An aspartate in a short loop between two strands was the most distinctive residue of this site, because the starting nanobody reached it with its framework as well as its binding loops. It belonged to the target, a phage replisome organizer N-terminal domain-containing protein from Erysipelotrichales, possibly represented here by a single domain. All structures and binding outcomes described here were computed, and none was measured.

Target sequence: MAETKRYYWIKLKEDFFQDDAISWIEEQKDGKECCLFYLKLCLKSLRNQGVLVRYIGDSLIPYDEKKLAEITSTRLHIVKKSIKLLSEAGLITVMDTREIQIKEFKNLVDRKLLLKR

Starting nanobody, numbered sequentially along the chain rather than by an antibody scheme: DVQLVESGGGVVQPGGSLRLSCVASGYIFSFYLMGWYRQAPGKEREKVAHIWTEDNIRYADSAKGRFTISRDESKNTVYLQMNSLRPEDTAAYYCRAKRINSSYPYWGQGTLVTVSS

In silico complex, binder last:
């Protein structure tokens, strides 16, 4: 029962941690945790084109801060700080409909078709 | 606001196939969960399939393995490929669009599918 399945991954360029926005976030108190959280958001959004949403019933519902803390194993305080810092750094946008969108997501992602084991 | 126009319905023999199309206007695809529902005479409208992205798709049990939902962002169009059709698939088929974090769906006018000899 072999099936073809798409896998997604993010591209971390060799100078990722030298980027002005990333460096600025790492300089903040708890900044390393904030950067890890950003990477977790990117990975969680891969199948939703960079948008942090989930199905509930017949609807797509944004992850709120508490649910983001749960699915990323990140303290709620850090989630709140991270969303503020990441927005200020231009790495995410919180949309009017409340979902987080990863900015320039298409530049971060690659997609490869792999056989399922 | 959002207008949805279905097409592709018709009369087909059992075991046959049909492809339904839903052309959307007045919205940006990235904001809407798209879906197909159906309603047979005297029955309640029921979910057939939903699609957010190509990797975020849900099917009703009655549709799994026989129907395929897909979307074409360049044409603002959602498709329902229906294979191995059965008489119990006879219904009016409706396209639905629902914005992220909204309880208000938009509906198309419906397209009739009749499966009979």
């Amino acid at each position: 029962m072999a099936e073809t399945k798409r896998y997604y991954w993010i591209k971390l360029k060799e100078d990722f941690f030298q980027d002005d926005a990333i460096s600025w976030i790492e300089e903040q108190k708890d900044g390393k945790e904030c950067c890890l959280f950003y990477l977790k958001l990117c990975l969680k959004s891969l199948r939703n084109q960079g948008v942090l949403v989930r199905y509930i019933g017949d609807s797509l519902i944004p992850y709120d801060e508490k649910k983001l803390a749960e699915i990323t194993s990140t303290r709620l305080h850090i989630v709140k700080k991270s969303i503020k810092l990441l927005s200020e750094a231009g790495l995410i946008t919180v949309m009017d409909t409340r979902e987080i969108q990863i900015k320039e997501f298409k530049n971060l992602v690659d997609r490869k078709l792999l056989l399922k084991r | 606001d959002v207008q949805l126009v279905e097409s592709g319905g018709g009369v087909v023999q059992p075991g046959g196939s049909l492809r339904l199309s839903c052309v959307a206007s007045g919205y940006i695809f990235s904001f809407y969960l798209m879906g197909w529902y159906r309603q047979a005479p005297g029955k309640e409208r029921e979910k057939v399939a939903h699609i957010w992205t190509e990797d975020n798709i849900r099917y009703a049990d009655s549709a799994k393995g026989r129907f395929t939902i897909s979307r074409d962002e360049s044409k603002n169009t959602v498709y329902l490929q229906m294979n191995s059709l059965r008489p119990e698939d006879t219904a009016a088929y409706y396209c639905r669009a629902k914005r992220i974090n909204s309880s208000y769906p938009y509906w198309g006018q419906g397209t009739l599918v009749t499966v009979s000899s």

That aspartate, target D58, formed a salt bridge with binder K47, hydrogen-bonded to binder Y37 and R96, and lay against binder H50. On the neighbouring strands, target V53, Y55, L60 and P62 offered a largely nonpolar surface to binder L33 in CDR1, W52 in CDR2 and I100 in CDR3. The polar residues of CDR2 faced target R6, Y8 and the loop from R47 to Q49. Each trial introduced one or more mutations into the running best, which was initially the starting nanobody.

The first trial, E54→D + D55→E + R58→K + R99→I, was predicted to bind far worse. In the starting CDR2, E54 had paired with target R6, D55 with target R47 and Y8, and R58 had rested on target Y55, while R99 in CDR3 lay against target T97. The variant had no reliable pose. The CDR2 mutations all preserved charge, so side-chain length and shape may have mattered, but no single mutation could be blamed.

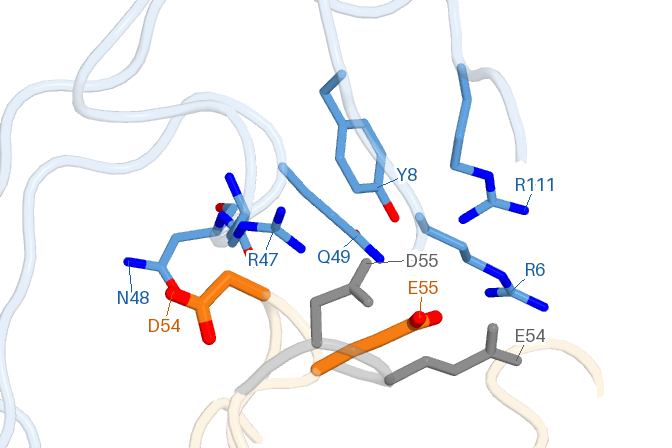
Binder D55→E and E54→D, laid onto the earlier pose near target R6, Y8 and R47, with old side chains in gray, new ones in orange and target residues in blue. These views use one predicted model apiece and draw its polar contacts as dashes; a bond that most other predictions lack is treated as absent in the text.

F31→R, in CDR1, came out ahead in the prediction. The phenylalanine had only grazed target M95, whereas the arginine formed a salt bridge with target E99 and a hydrogen bond to target Q101. A long, positively charged side chain apparently suited this acidic, polar patch better than an aromatic ring that found little to cover. The variant became the running best.

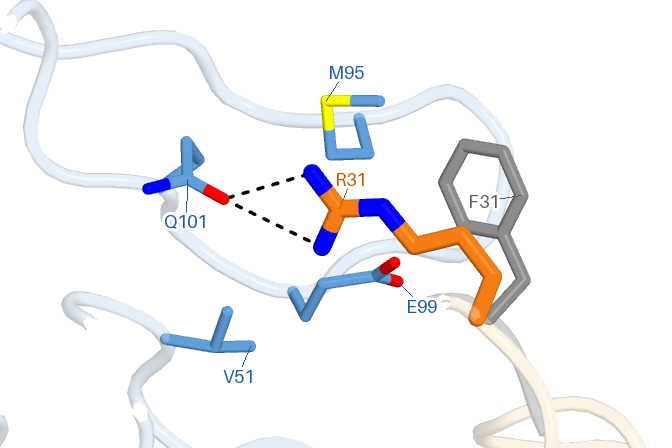
Binder F31→R beside target M95, E99 and Q101.

K98→L, in CDR3, left predicted binding about the same. The lysine had hydrogen-bonded to target S59, and the leucine packed against that residue instead. Either kind of contact seemed adequate here, and the running best kept its lysine.

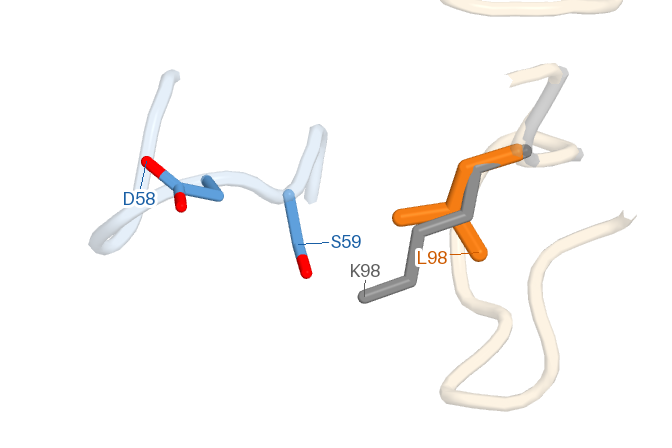
Binder K98→L beside target D58 and S59.

The CDR2 mutation D55→Y was expected to hurt. In the running best, the aspartate had formed a salt bridge with target R6, hydrogen-bonded to target Y8 and packed against both Y8 and target R47. The tyrosine retained only the packing on Y8. Nearby, binder T53 lost contact with target N48, and binder N56 lost its backbone hydrogen bond to target Y55. A bulky neutral ring was probably a poor substitute for a small acid among arginines, and the mutation was dropped.

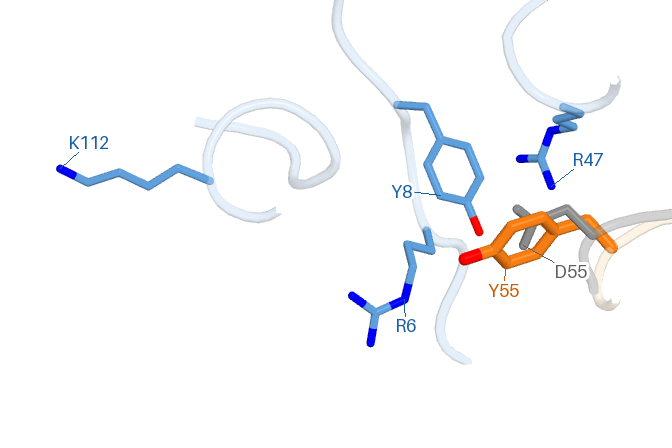
Binder D55→Y among target R6, Y8 and R47.

With E54→Y + S102→G, in CDR2 and CDR3 respectively, the nanobody was predicted to bind better. Neither position did much directly: E54 had brushed target R6 and the tyrosine brushed target Q49, while the glycine gave up the serine's faint contact with target S59. Elsewhere, binder R31 gained a salt bridge with target D96 and a hydrogen bond to target T97. The hydrogen bond to the target R47 backbone passed from binder T53 to N56, and binder T53 and D55 lost some packing on that loop. The benefit may have come from this resettling, though it could not be assigned to either mutation. Both entered the running best.

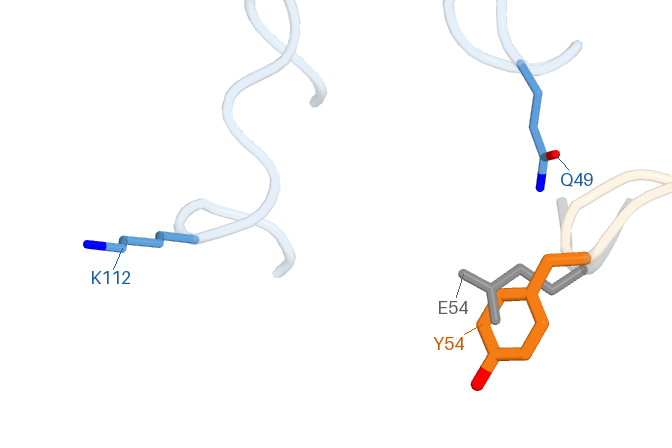
Binder E54→Y near target Q49 and K112.

I100→R, in CDR3, came out far behind in the prediction. The isoleucine had nestled among target V53, L60, P62 and E99, and with arginine no dependable pose was found. Although E99 might have offered a charge partner, the rest of this surface was nonpolar and probably favored a compact hydrophobic side chain. Isoleucine stayed.

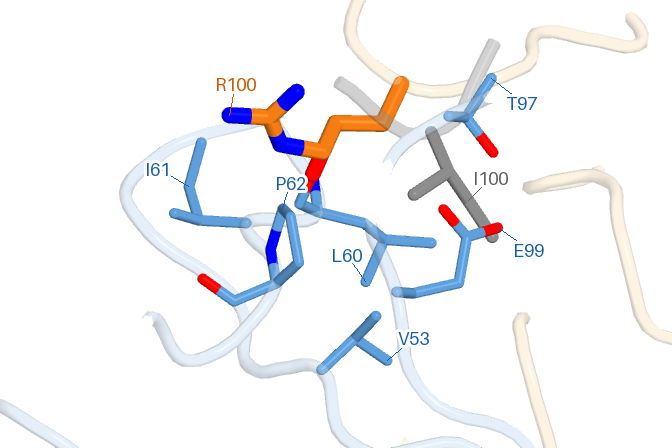
Binder I100→R near target V53, L60, P62 and E99.

N56→T, in CDR2, made no appreciable difference to predicted binding. The threonine kept the asparagine's hydrogen bond to target N48 but not the one to the target R47 backbone, and binder R96 gained packing on target D58. Another small polar residue thus appeared acceptable, but the running best was unchanged.

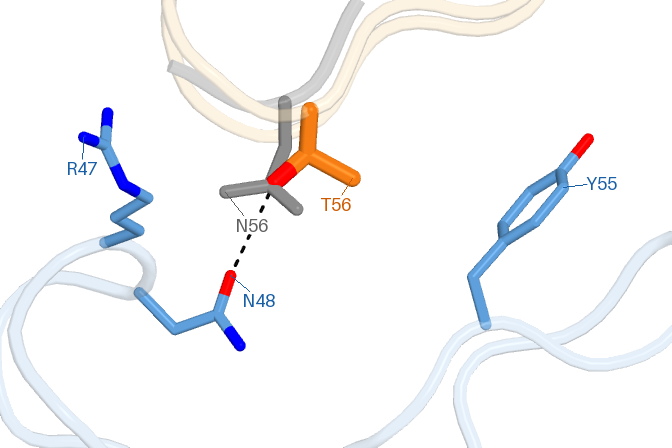
Binder N56→T beside target R47, N48 and Y55.

The pair T53→R + I100→A was predicted to bind far worse. Binder T53, in CDR2, had rested on target Q49, and I100 had covered the patch around target V53 and L60. The variant could not be placed with confidence. Alanine would leave much of that patch bare, and arginine might crowd the Q49 loop, but this trial could not separate the two effects. Neither mutation was kept.

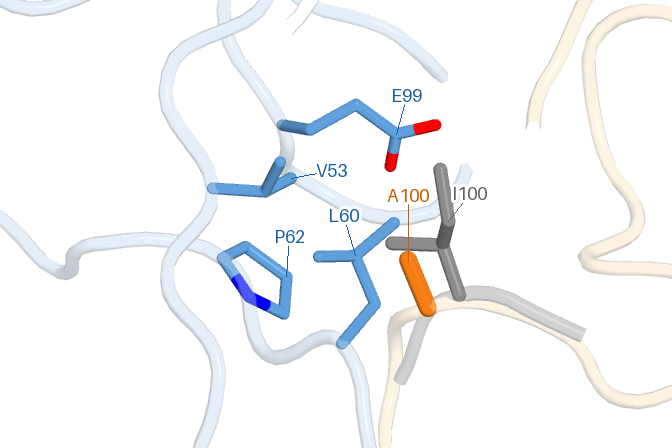
Binder I100→A near target V53, L60, P62 and E99.

H50→K + D55→Q + N56→M + I100→Y was expected to hurt severely. These mutations replaced the histidine lying against target D58, the aspartate bonded to target Y8, the asparagine bonded to target R47 and N48, and the isoleucine on the nonpolar patch. No credible pose remained, and the set was discarded. The result agreed with the earlier sensitivity of binder positions 55 and 100 without isolating either.

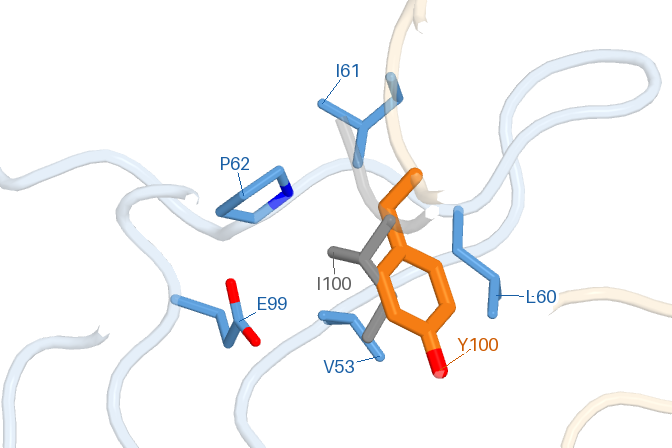
Binder I100→Y, laid onto the earlier pose near target V53, L60 and P62.

D55→S came out behind in the prediction. The serine hydrogen-bonded to the backbone of target R47 but gave up the aspartate's hydrogen bond and packing with target Y8. Binder R96 gained packing on target D58, while binder I100 lost touch with target V53. Since serine had fallen short as tyrosine had, excess bulk could not be the whole explanation, and the carboxylate itself seemed to matter. Aspartate was retained.

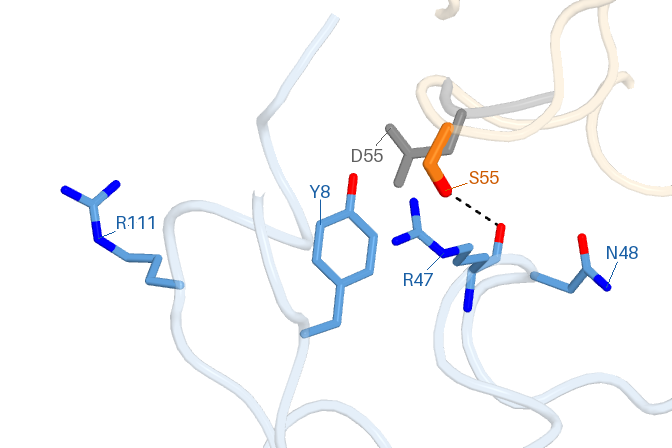
Binder D55→S among target Y8, R47, N48 and R111.

The combination L33→Y + H50→N + N56→H + K98→Y was predicted to bind much worse. Binder L33 had packed against target Y55, S59 and L60, with H50 on target D58 and K98 on target S59, while N56 had bonded to target R47 and N48. The variant's placement was too uncertain to yield new contacts. Two added tyrosines around S59 may have overfilled the space, although any of the mutations could have contributed. None was carried forward.

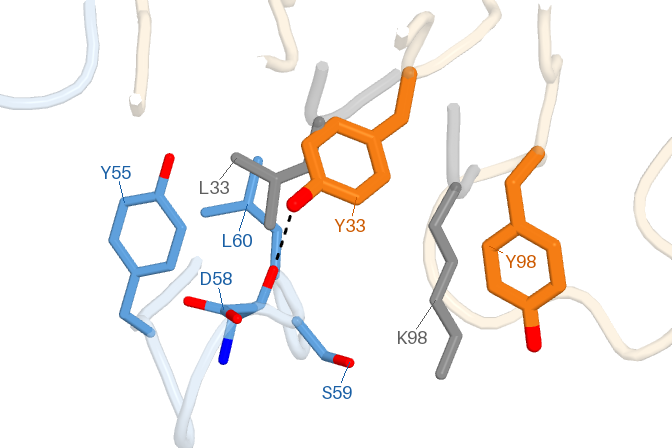
Binder L33→Y and K98→Y near target Y55, D58, S59 and L60.

W52→F, in CDR2, was expected to help. The smaller ring kept the tryptophan's packing on target N48, V51 and L60 and gave up target V53. Next door, binder T53 regained its packing on target N48 and took back from binder N56 the hydrogen bond to the target R47 backbone. Phenylalanine may have let CDR2 sit more comfortably against this loop while still covering the nonpolar surface. This variant became the running best.

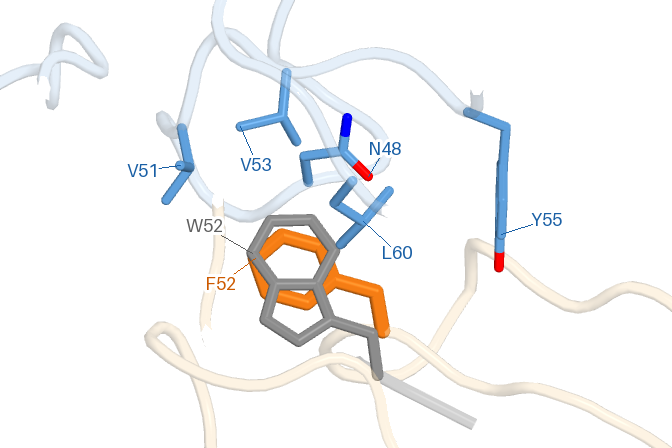
Binder W52→F against target N48, V51, V53 and L60.

L33→F, in CDR1, fell far behind in the prediction. The phenylalanine touched target Y55, S59 and L60, as the leucine had, and also reached target D58, so the contacts alone did not explain the loss. A rigid, larger ring may have fitted poorly against this turn, which would also be consistent with the earlier variant carrying tyrosine here. Leucine stayed.

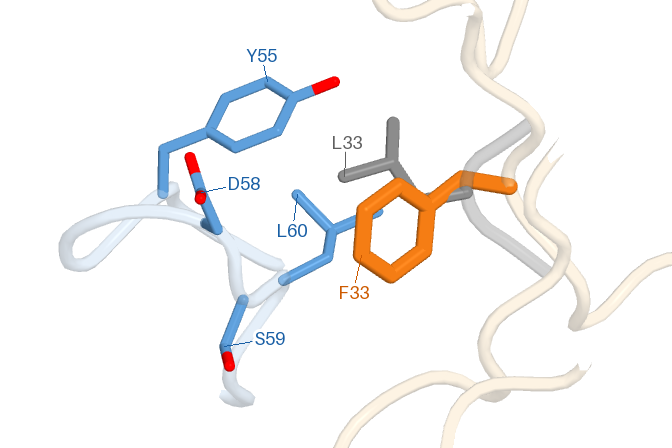
Binder L33→F against target Y55, D58, S59 and L60.

Predicted binding was essentially unchanged by S30→F, also in CDR1. The serine had only skimmed target V51, and the phenylalanine skimmed V51 and target Q101. At the rim of the interface, the added ring apparently found little to bury, and it was not adopted.

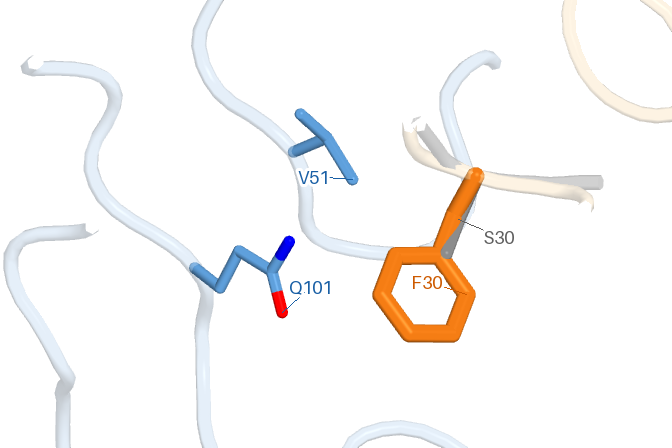
Binder S30→F near target V51 and Q101.

T53→R, this time alone, was predicted to bind worse. The threonine had hydrogen-bonded to the target R47 backbone and packed on target N48 and Q49. The arginine reached instead across target V51, forming a salt bridge with target E99 and a hydrogen bond to target Q101. Binder R31, Y37 and Y54 gained some packing, but binder F52 and N56 lost their contacts with target N48, and binder D55 its packing on target Y8. The new salt bridge seemingly did not repay this loosening of CDR2, and threonine was kept.

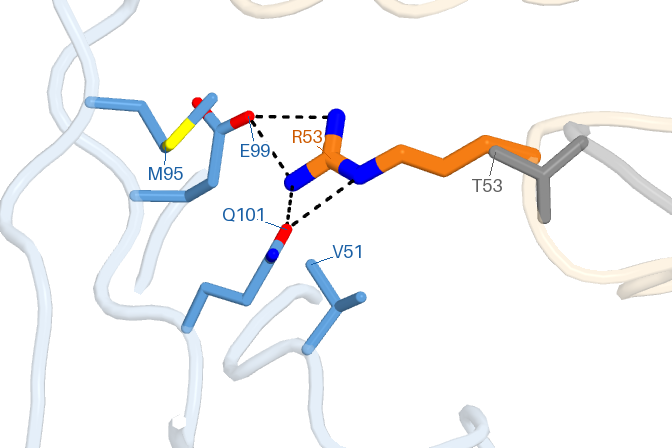
Binder T53→R near target V51, E99 and Q101, with the old binder laid onto the new pose.

T53→K was expected to hurt. The lysine still packed on target Q49, but it lost the threonine's contacts with target R47 and N48, and binder D55 again came away from target Y8. Both long, basic replacements therefore pointed to a preference for a short side chain that could sit close to this loop. The running best stood.

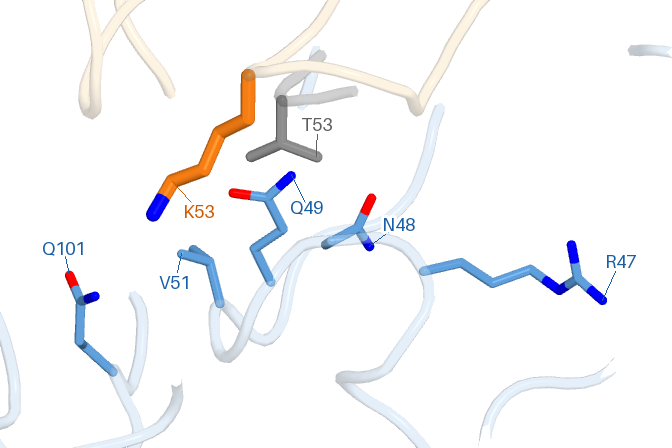
Binder T53→K beside target R47, N48 and Q49.

D55→K came out behind in the prediction. The aspartate had packed on target Y8 and R47, and the lysine kept only Y8. Binder Y54 picked up a contact with target K116, while binder H50 lost its packing on target D58. A positive charge was probably unwelcome in so basic a neighbourhood, and like tyrosine and serine, lysine lacked the carboxylate. It was not kept.

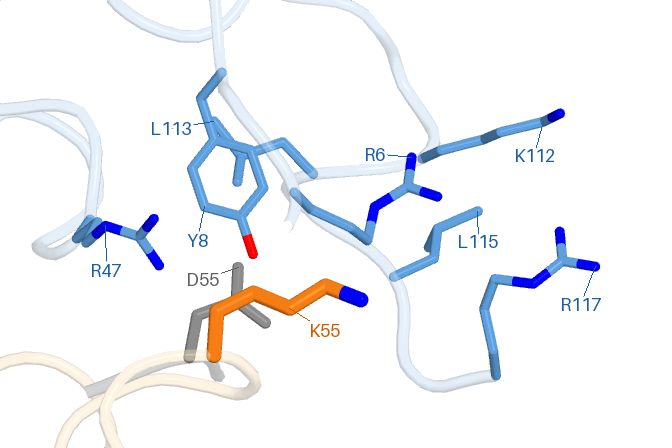
Binder D55→K among target R6, Y8, R47 and K112.

Y54→E + K98→L + R99→Q + G102→S was predicted to bind better. Binder positions 54 and 102 returned to their starting residues, which only brushed target Q49 and S59, respectively. In CDR3, L98 traded a hydrogen bond to target S59 for packing, and Q99 stayed against target T97 but lost the arginine's salt bridge with target D96. These contacts offered no clear reason for the gain. The mutations together reduced the binder's positive charge, which may have suited a target with many basic residues. K98→L alone had been neutral in an earlier design, and no single mutation could be credited. All four passed into the running best.

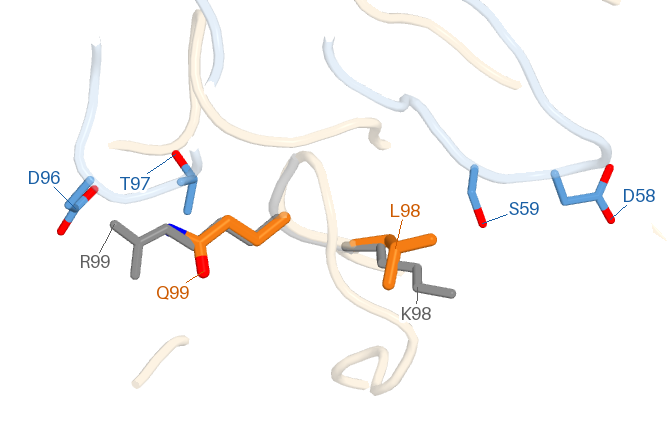
Binder K98→L and R99→Q near target D58, S59, D96 and T97.

That variant was the best design overall. It differed from the start by F31→R + W52→F + K98→L + R99→Q, had a confidently modelled interface, and was predicted to bind far better than the starting nanobody.

Final nanobody sequence: DVQLVESGGGVVQPGGSLRLSCVASGYIFSRYLMGWYRQAPGKEREKVAHIFTEDNIRYADSAKGRFTISRDESKNTVYLQMNSLRPEDTAAYYCRALQINSSYPYWGQGTLVTVSS

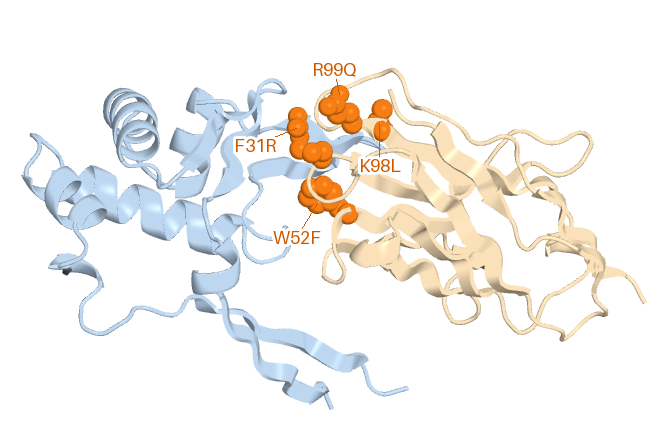
The whole final complex, with the target in pale blue, the binder in pale orange and the side chains that differ from the start as orange spheres.

Taken together, the predictions favored a closely fitted hydrophobic centre on target V51, V53, Y55, L60 and P62, supplied by leucine at binder position 33, phenylalanine at 52 and isoleucine at 100. Around it, they favored arginine at binder position 31 for target D96 and E99, a short threonine at 53 against the target R47 to Q49 loop, and aspartate at 55, which in the final model bonded to target Y8 and R111. Binder Y37, K47, H50 and R96 held target D58, and binder N101 paired backbone to backbone with target L60, although none of these was tested alone.

Binder positions 30, 56 and 98 tolerated the single mutations tried, and 54 and 102 lay at the margin. The changes to avoid, by these predictions, were an aromatic ring at binder position 33, a long basic residue at 53, loss of the aspartate at 55, and arginine at 100, where the other replacements had also fared badly, though only in combination. Added contacts did not guarantee better predicted binding, and a side chain's size and charge had to suit its own part of the target.